Fitting an antibody to a charged face of a HicA toxin

A protein surface that mixes arginines, glutamates and small nonpolar side chains poses an awkward chemical problem. Its charged groups are comfortable in water, and a binder that covers them must make up for the water it displaces while also fitting the uncharged surface in between. The site here, on a bacterial HicA family toxin from a type II toxin-antitoxin system, is such a surface.

The target sequence is: MPLKPLHFREVIRKLEAAGFEEISQKGSHVKFGKSTDEGTLTAIVPRYREITIGTLGSILRQAGISVEEFNAL

The starting antibody Fv is: VH: QVQLVQSGAEVKKPGASVKVSCKASGYIFKYDRIHWVRQAPGQGLEWMGYILPYYGNTKYNEKFKGKATMTSDTSASTAYMELSSLRSDDTAVYYCARDDYLTWAMDYWGQGTTVTVSS VL: DIVMTQSPSTLSASVGDRVTITCKASQSVDIDVAWYQQKPGKAPKLLISDASNLASGVPSRFSGSGSGTEFTLTISSLQPDDFATYFCQQNGISSFTFGQGTKLEIK

A model of the two together, with the target as the first chain:
Amino acid sequence: MPLKPLHFREVIRKLEAAGFEEISQKGSHVKFGKSTDEGTLTAIVPRYREITIGTLGSILRQAGISVEEFNAL
Amino acid sequence: QVQLVQSGAEVKKPGASVKVSCKASGYIFKYDRIHWVRQAPGQGLEWMGYILPYYGNTKYNEKFKGKATMTSDTSASTAYMELSSLRSDDTAVYYCARDDYLTWAMDYWGQGTTVTVSS
Amino acid sequence: DIVMTQSPSTLSASVGDRVTITCKASQSVDIDVAWYQQKPGKAPKLLISDASNLASGVPSRFSGSGSGTEFTLTISSLQPDDFATYFCQQNGISSFTFGQGTKLEIK
Repeated sequence: MPLKPLHFREVIRKLEAAGFEEISQKGSHVKFGKSTDEGTLTAIVPRYREITIGTLGSILRQAGISVEEFNAL
Repeated sequence: QVQLVQSGAEVKKPGASVKVSCKASGYIFKYDRIHWVRQAPGQGLEWMGYILPYYGNTKYNEKFKGKATMTSDTSASTAYMELSSLRSDDTAVYYCARDDYLTWAMDYWGQGTTVTVSS
Repeated sequence: DIVMTQSPSTLSASVGDRVTITCKASQSVDIDVAWYQQKPGKAPKLLISDASNLASGVPSRFSGSGSGTEFTLTISSLQPDDFATYFCQQNGISSFTFGQGTKLEIK
């Protein structure tokens, strides 16, 4: 399934389901992190009612999550 | 129908611990966060934290770090909250509540568990 | 931490009255506000999500509005069943802060 625009809360729920936790919040952006054997992965989620496909792709790239993996969460 | 059923009332002495359970039914337990909210007698609502059962991640209100421990058992569709080193000002009703994943509003609540801490 | 301040703390009104309860956030929370009703001895019940979305099964006399820092809950025609305490809540990412509550007493 391809990515579609999502509400920031749904993106956050999926990141949390993938083991990410909130590290900090700065303005409208929330930073998430997950410790792995290879180091800490981080992703930044803007608190937008609609996260565009482009922004979502960037978030998934930062998080190391495939589209298939993300859509299944 | 979505339902959250909590364990029964507890009377404890100072210094003891208590573990409150919250059994969920009517939805897929692992996908939605379970919050814990306390209400001291005659007081308002105070958010304590949540757990996401899918991974077991928690987030605590800073006030309750070290006091509350939130866990879950996905096979039993049950969330737990343990309070340690109880004091008289821990006397309260403790609610569990599910949040809606799109709005994060607490759309379903347990009936509450009264914990009384007295000598 | 975001502080949610409700006003008034206590409100007396008659059946049929239009009542409004206000909630102020210490910093912008966009529309990330919910409203709950709680009757004595009962769990809270969700009324409004996202500042204005009426929850399923909630009577249409309840409505919510606001964005940013100021939010209102309105009951257009007060009924005997509406005697309760009302809480606003910001439900954003960091913490899930409740207002202190407004007790609605029927005259």

Binder residues are marked HC for heavy chain or LC for light chain, and unmarked residues belong to the target. Numbering runs sequentially along each chain, without an antibody scheme. All structures and effects described here come from computation, not from laboratory measurement. Each step makes one replacement in the running best, which is initially the starting design.

Step 1 is LC A51N, in CDR-L2, where the alanine has no consistent contact with the target. Predicted affinity is essentially unchanged, and the replacement is not kept. The asparagine finds no lasting partner either, which probably explains the indifference.

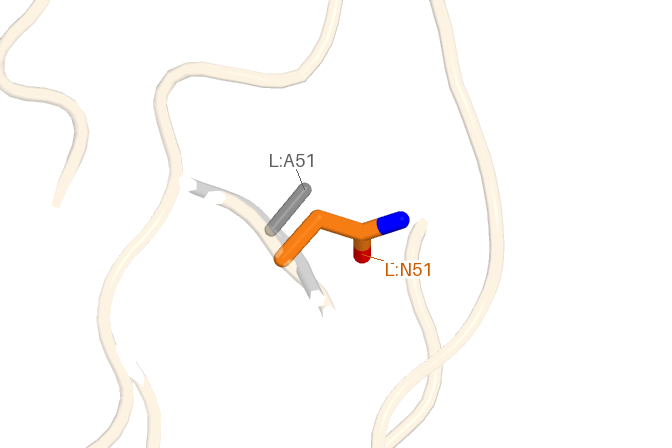
LC A51N has no target residue near enough to draw; close-ups show the old side chain in gray, the new one in orange and target residues in blue. These views use one predicted model apiece and draw its polar contacts as dashes; the discussion ignores those that don't recur across predictions.

Step 2, HC Y55E, replaces a CDR-H2 tyrosine that lies against A18 and G19. Predicted affinity falls sharply, and the tyrosine stays. The glutamate cannot be placed reliably. Alanine and glycine offer a shallow surface that likely suits a flat ring and gives a carboxylate no charge to pair with.

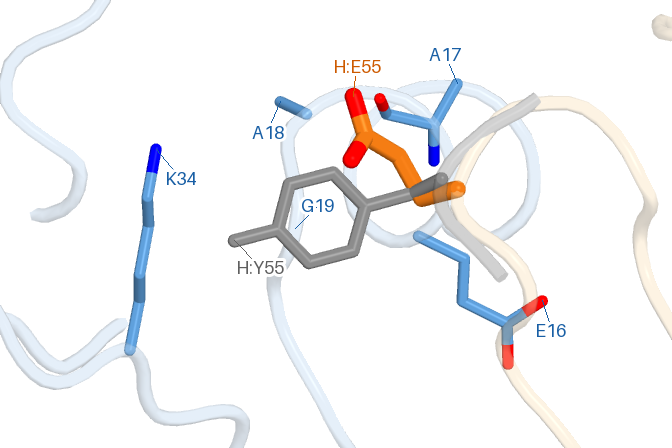
HC Y55E, with target residues E16, A17, A18, G19 and K34.

In step 3, HC R33L changes the CDR-H1 arginine that forms a salt bridge with E16. The result is a large fall in predicted affinity, so arginine is retained. No dependable pose emerges, but leucine presumably leaves E16 covered without its countercharge.

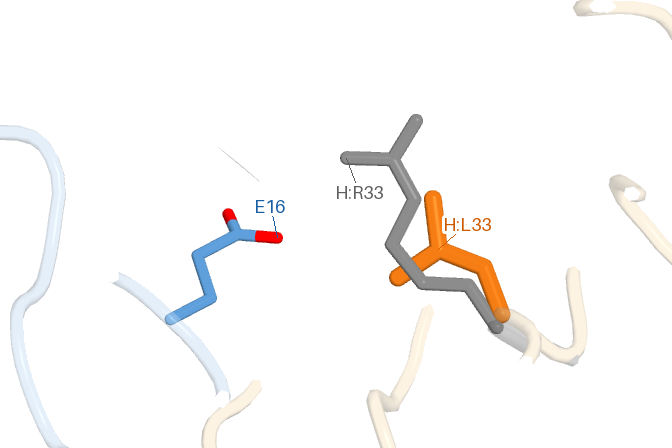
HC R33L laid onto the earlier design's pose, with target residue E16.

Step 4 tries LC I31L in CDR-L1, where isoleucine rests against R49. Predicted affinity holds about level, and the running best is unchanged. Leucine makes the same contact, suggesting that either nonpolar shape will serve. LC D50 gains a salt bridge to R49, with no evident benefit.

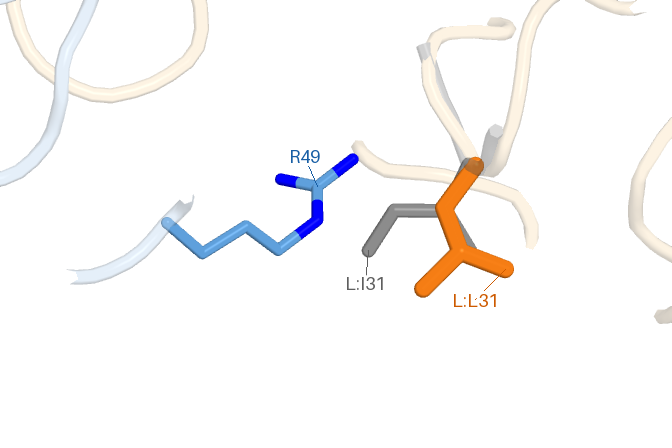
LC I31L beside target residue R49.

Step 5, LC I31D, exchanges that same isoleucine beside R49 for aspartate. Predicted affinity falls, and the replacement is dropped. The new contacts are uncertain. Although an acid near an arginine looks attractive, this position may serve mainly as a nonpolar support, with LC D30 and LC D32 already pairing with the charge of R49.

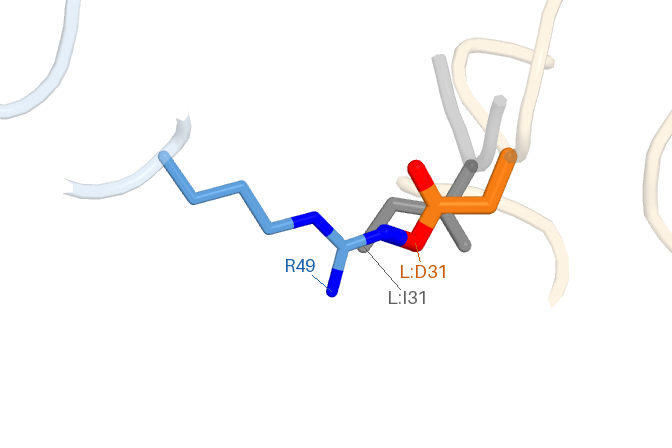
LC I31D beside target residue R49.

Step 6 makes HC L52N, at a CDR-H2 leucine nestled against E16 and A17. Predicted affinity falls steeply, so leucine remains. The model gives no trustworthy arrangement for the variant. Asparagine is close to leucine in size, so its polarity is a plausible cause.

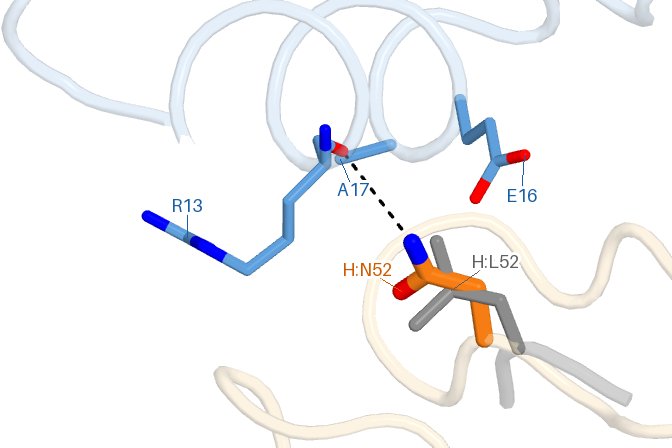
HC L52N, with target residues R13, E16 and A17.

Step 7 is HC Y101P in CDR-H3, where the tyrosine leans on E10 and R13. This brings a large fall in predicted affinity and is discarded. With the pose unresolved, two explanations remain open: proline removes the ring's broad contact, and its constrained backbone may distort a loop whose next residues hydrogen bond to R9.

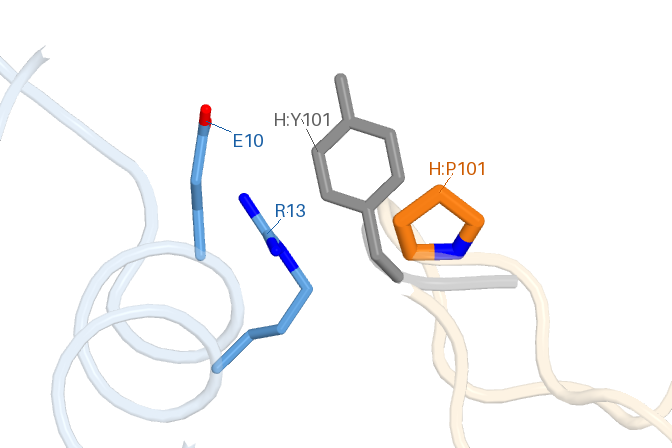
HC Y101P laid onto the earlier design's pose, with target residues E10 and R13.

Step 8, HC Y55D, returns to the tyrosine covering A18 and G19. Predicted affinity falls far below that of the running best, which stands. Like glutamate, aspartate has no well-defined placement. Two acids of different length fare alike, pointing to the lost ring, the added charge or both.

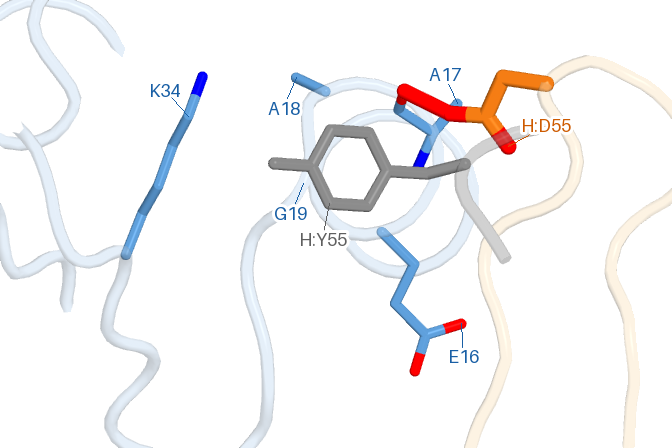
HC Y55D, with target residues E16, A17, A18, G19 and K34.

In step 9, LC D50Q replaces the CDR-L2 aspartate that forms a salt bridge with R9. Predicted affinity falls heavily, and aspartate keeps its place. Where the glutamine would sit is unclear. Its amide can hydrogen bond but is neutral, so the negative charge probably matters here.

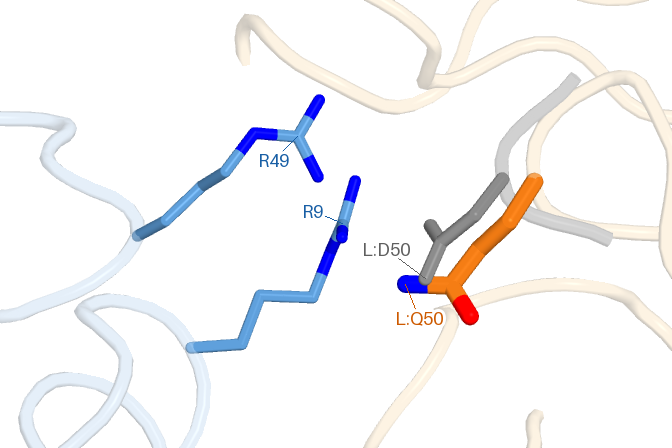
LC D50Q, with target residues R9 and R49.

Step 10 is LC S94R in CDR-L3, where serine hydrogen bonds to E22 and Q25. Predicted affinity rises sharply, and this variant becomes the running best. The arginine lies along E22, on a target strand, and forms a salt bridge with it, while LC I93 also gains contact with E22. The serine's hydrogen bonds are gone, HC Y50 loses its packing against E16, and HC N57 loses its hydrogen bond to the F20 backbone. A long, positive partner for E22 apparently outweighs these losses.

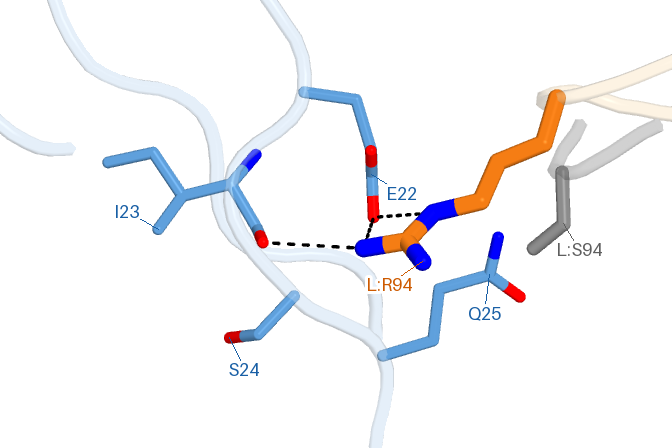
LC S94R, with target residues E22, I23, S24 and Q25.

With LC R94 in place, step 11 tries HC N57D, at a CDR-H2 asparagine that now only grazes E16 and F20. A steep fall in predicted affinity follows, and asparagine is kept. The variant's contacts cannot be assigned with confidence. Aspartate has nearly the same shape, but it lacks the amide's hydrogen bond donor and may be repelled by E16 and nearby backbone carbonyls.

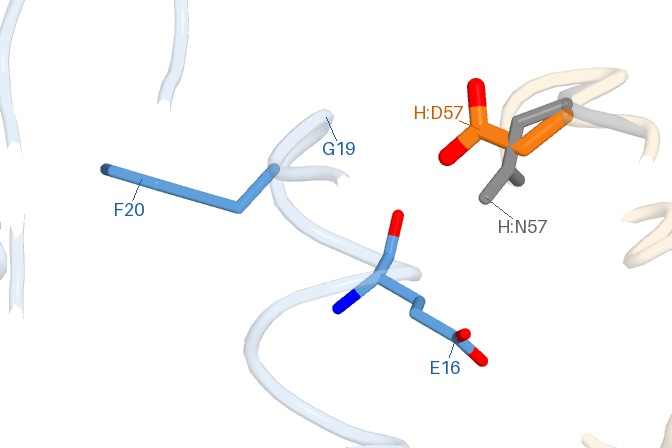
HC N57D laid onto the earlier design's pose, with target residues E16, G19 and F20.

Step 12, HC L52D, changes the leucine that in the running best touches R13, E16 and A17. Predicted affinity falls by a wide margin, so the replacement is set aside. No clear pose results. Any attraction to R13 seems insufficient to offset losing nonpolar contact and placing an acid beside E16.

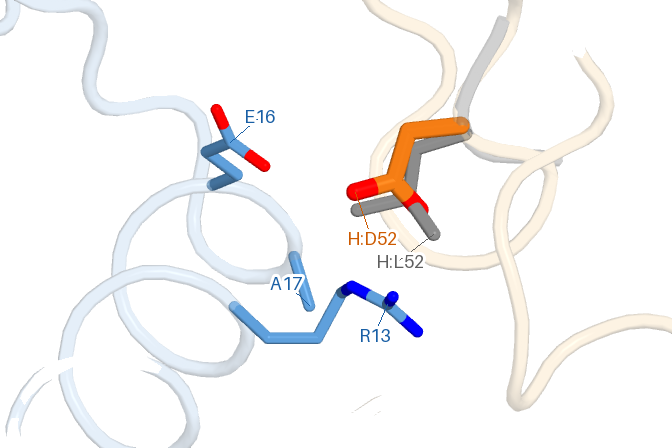
HC L52D laid onto the earlier design's pose, with target residues R13, E16 and A17.

Step 13 makes LC N91L, at a CDR-L3 asparagine that only brushes R9. Predicted affinity rises, and the leucine joins LC R94 in the running best. It has no persistent target contact of its own, though HC L102 now reaches H7. An indirect effect on loop packing is possible, but the contacts do not really explain the gain.

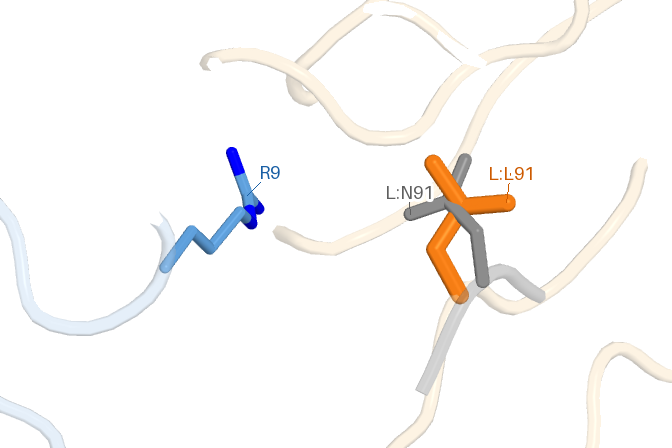
LC N91L near target residue R9.

Step 14 is LC R94T, replacing the arginine that lies against E22 and pairs with its charge. Predicted affinity falls, and arginine stays. Threonine still touches E22, and LC I93 gains contact with Q25, but the salt bridge is lost. Together with the serine comparison, this suggests that charge pairing accounts for much of arginine's advantage.

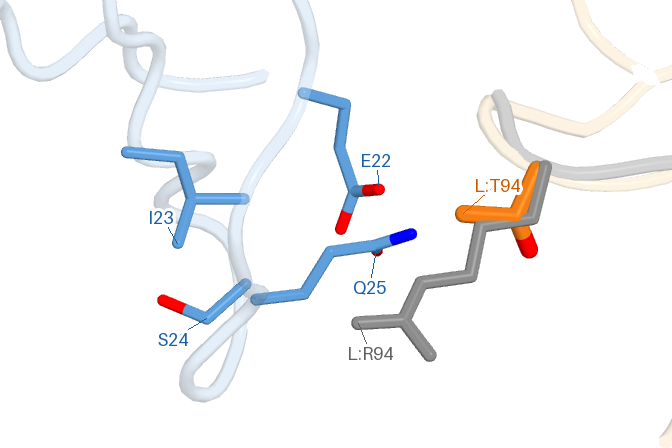
LC R94T, with target residues E22, I23, S24 and Q25.

Step 15 tries HC L52N on the current running best, where the leucine sits against E16 and A17. Predicted affinity falls, though less steeply than in step 6, and leucine is retained. This time the asparagine forms a hydrogen bond with E16. That bond probably does not repay the loss of nonpolar contact and the cost of taking an amide out of water.

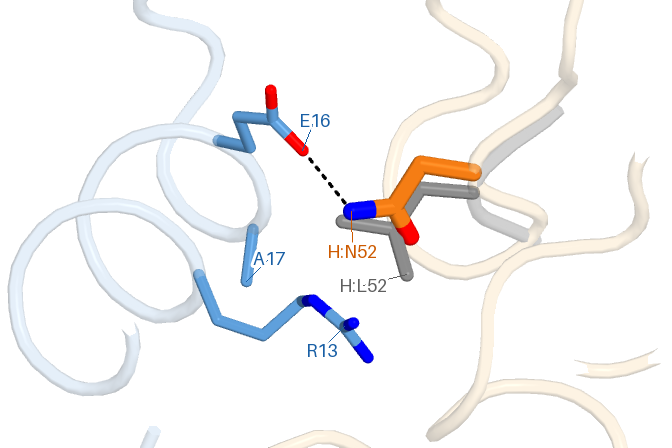
HC L52N, with target residues R13, E16 and A17.

The best design overall carries LC S94R and LC N91L, with a confidently modelled interface and a predicted affinity far above that of the start. Its sequence is: VH: QVQLVQSGAEVKKPGASVKVSCKASGYIFKYDRIHWVRQAPGQGLEWMGYILPYYGNTKYNEKFKGKATMTSDTSASTAYMELSSLRSDDTAVYYCARDDYLTWAMDYWGQGTTVTVSS VL: DIVMTQSPSTLSASVGDRVTITCKASQSVDIDVAWYQQKPGKAPKLLISDASNLASGVPSRFSGSGSGTEFTLTISSLQPDDFATYFCQQLGIRSFTFGQGTKLEIK

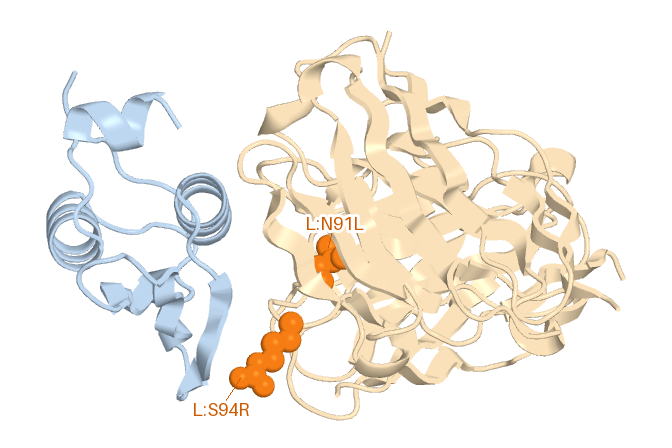
The whole final complex, with the target in pale blue, the binder in pale orange and the side chains that differ from the start as orange spheres.

For this target, the predictions favor opposite charges at specific positions: arginine at HC 33 for E16, aspartate at LC 50 for R9, and arginine at LC 94 for E22. The final model also pairs HC K59 with E22, HC D32 and HC D99 with R13, and LC D32 with R9 and R47, although no step tests those binder positions.

Between the salt bridges, the predictions favor aromatic and nonpolar side chains: leucine at HC 52 against E16 and A17, tyrosine at HC 55 over A17 to G19, tyrosine at HC 101 against E10, and isoleucine or leucine at LC 31 beside R49. They also prefer a neutral asparagine at HC 57 and, for less clear reasons, leucine at LC 91. The changes to avoid are neutralizing the tested salt bridges, putting proline at HC 101 or asparagine at HC 52, and adding acids at HC 52, HC 55, HC 57 or LC 31, even where a target arginine lies close by.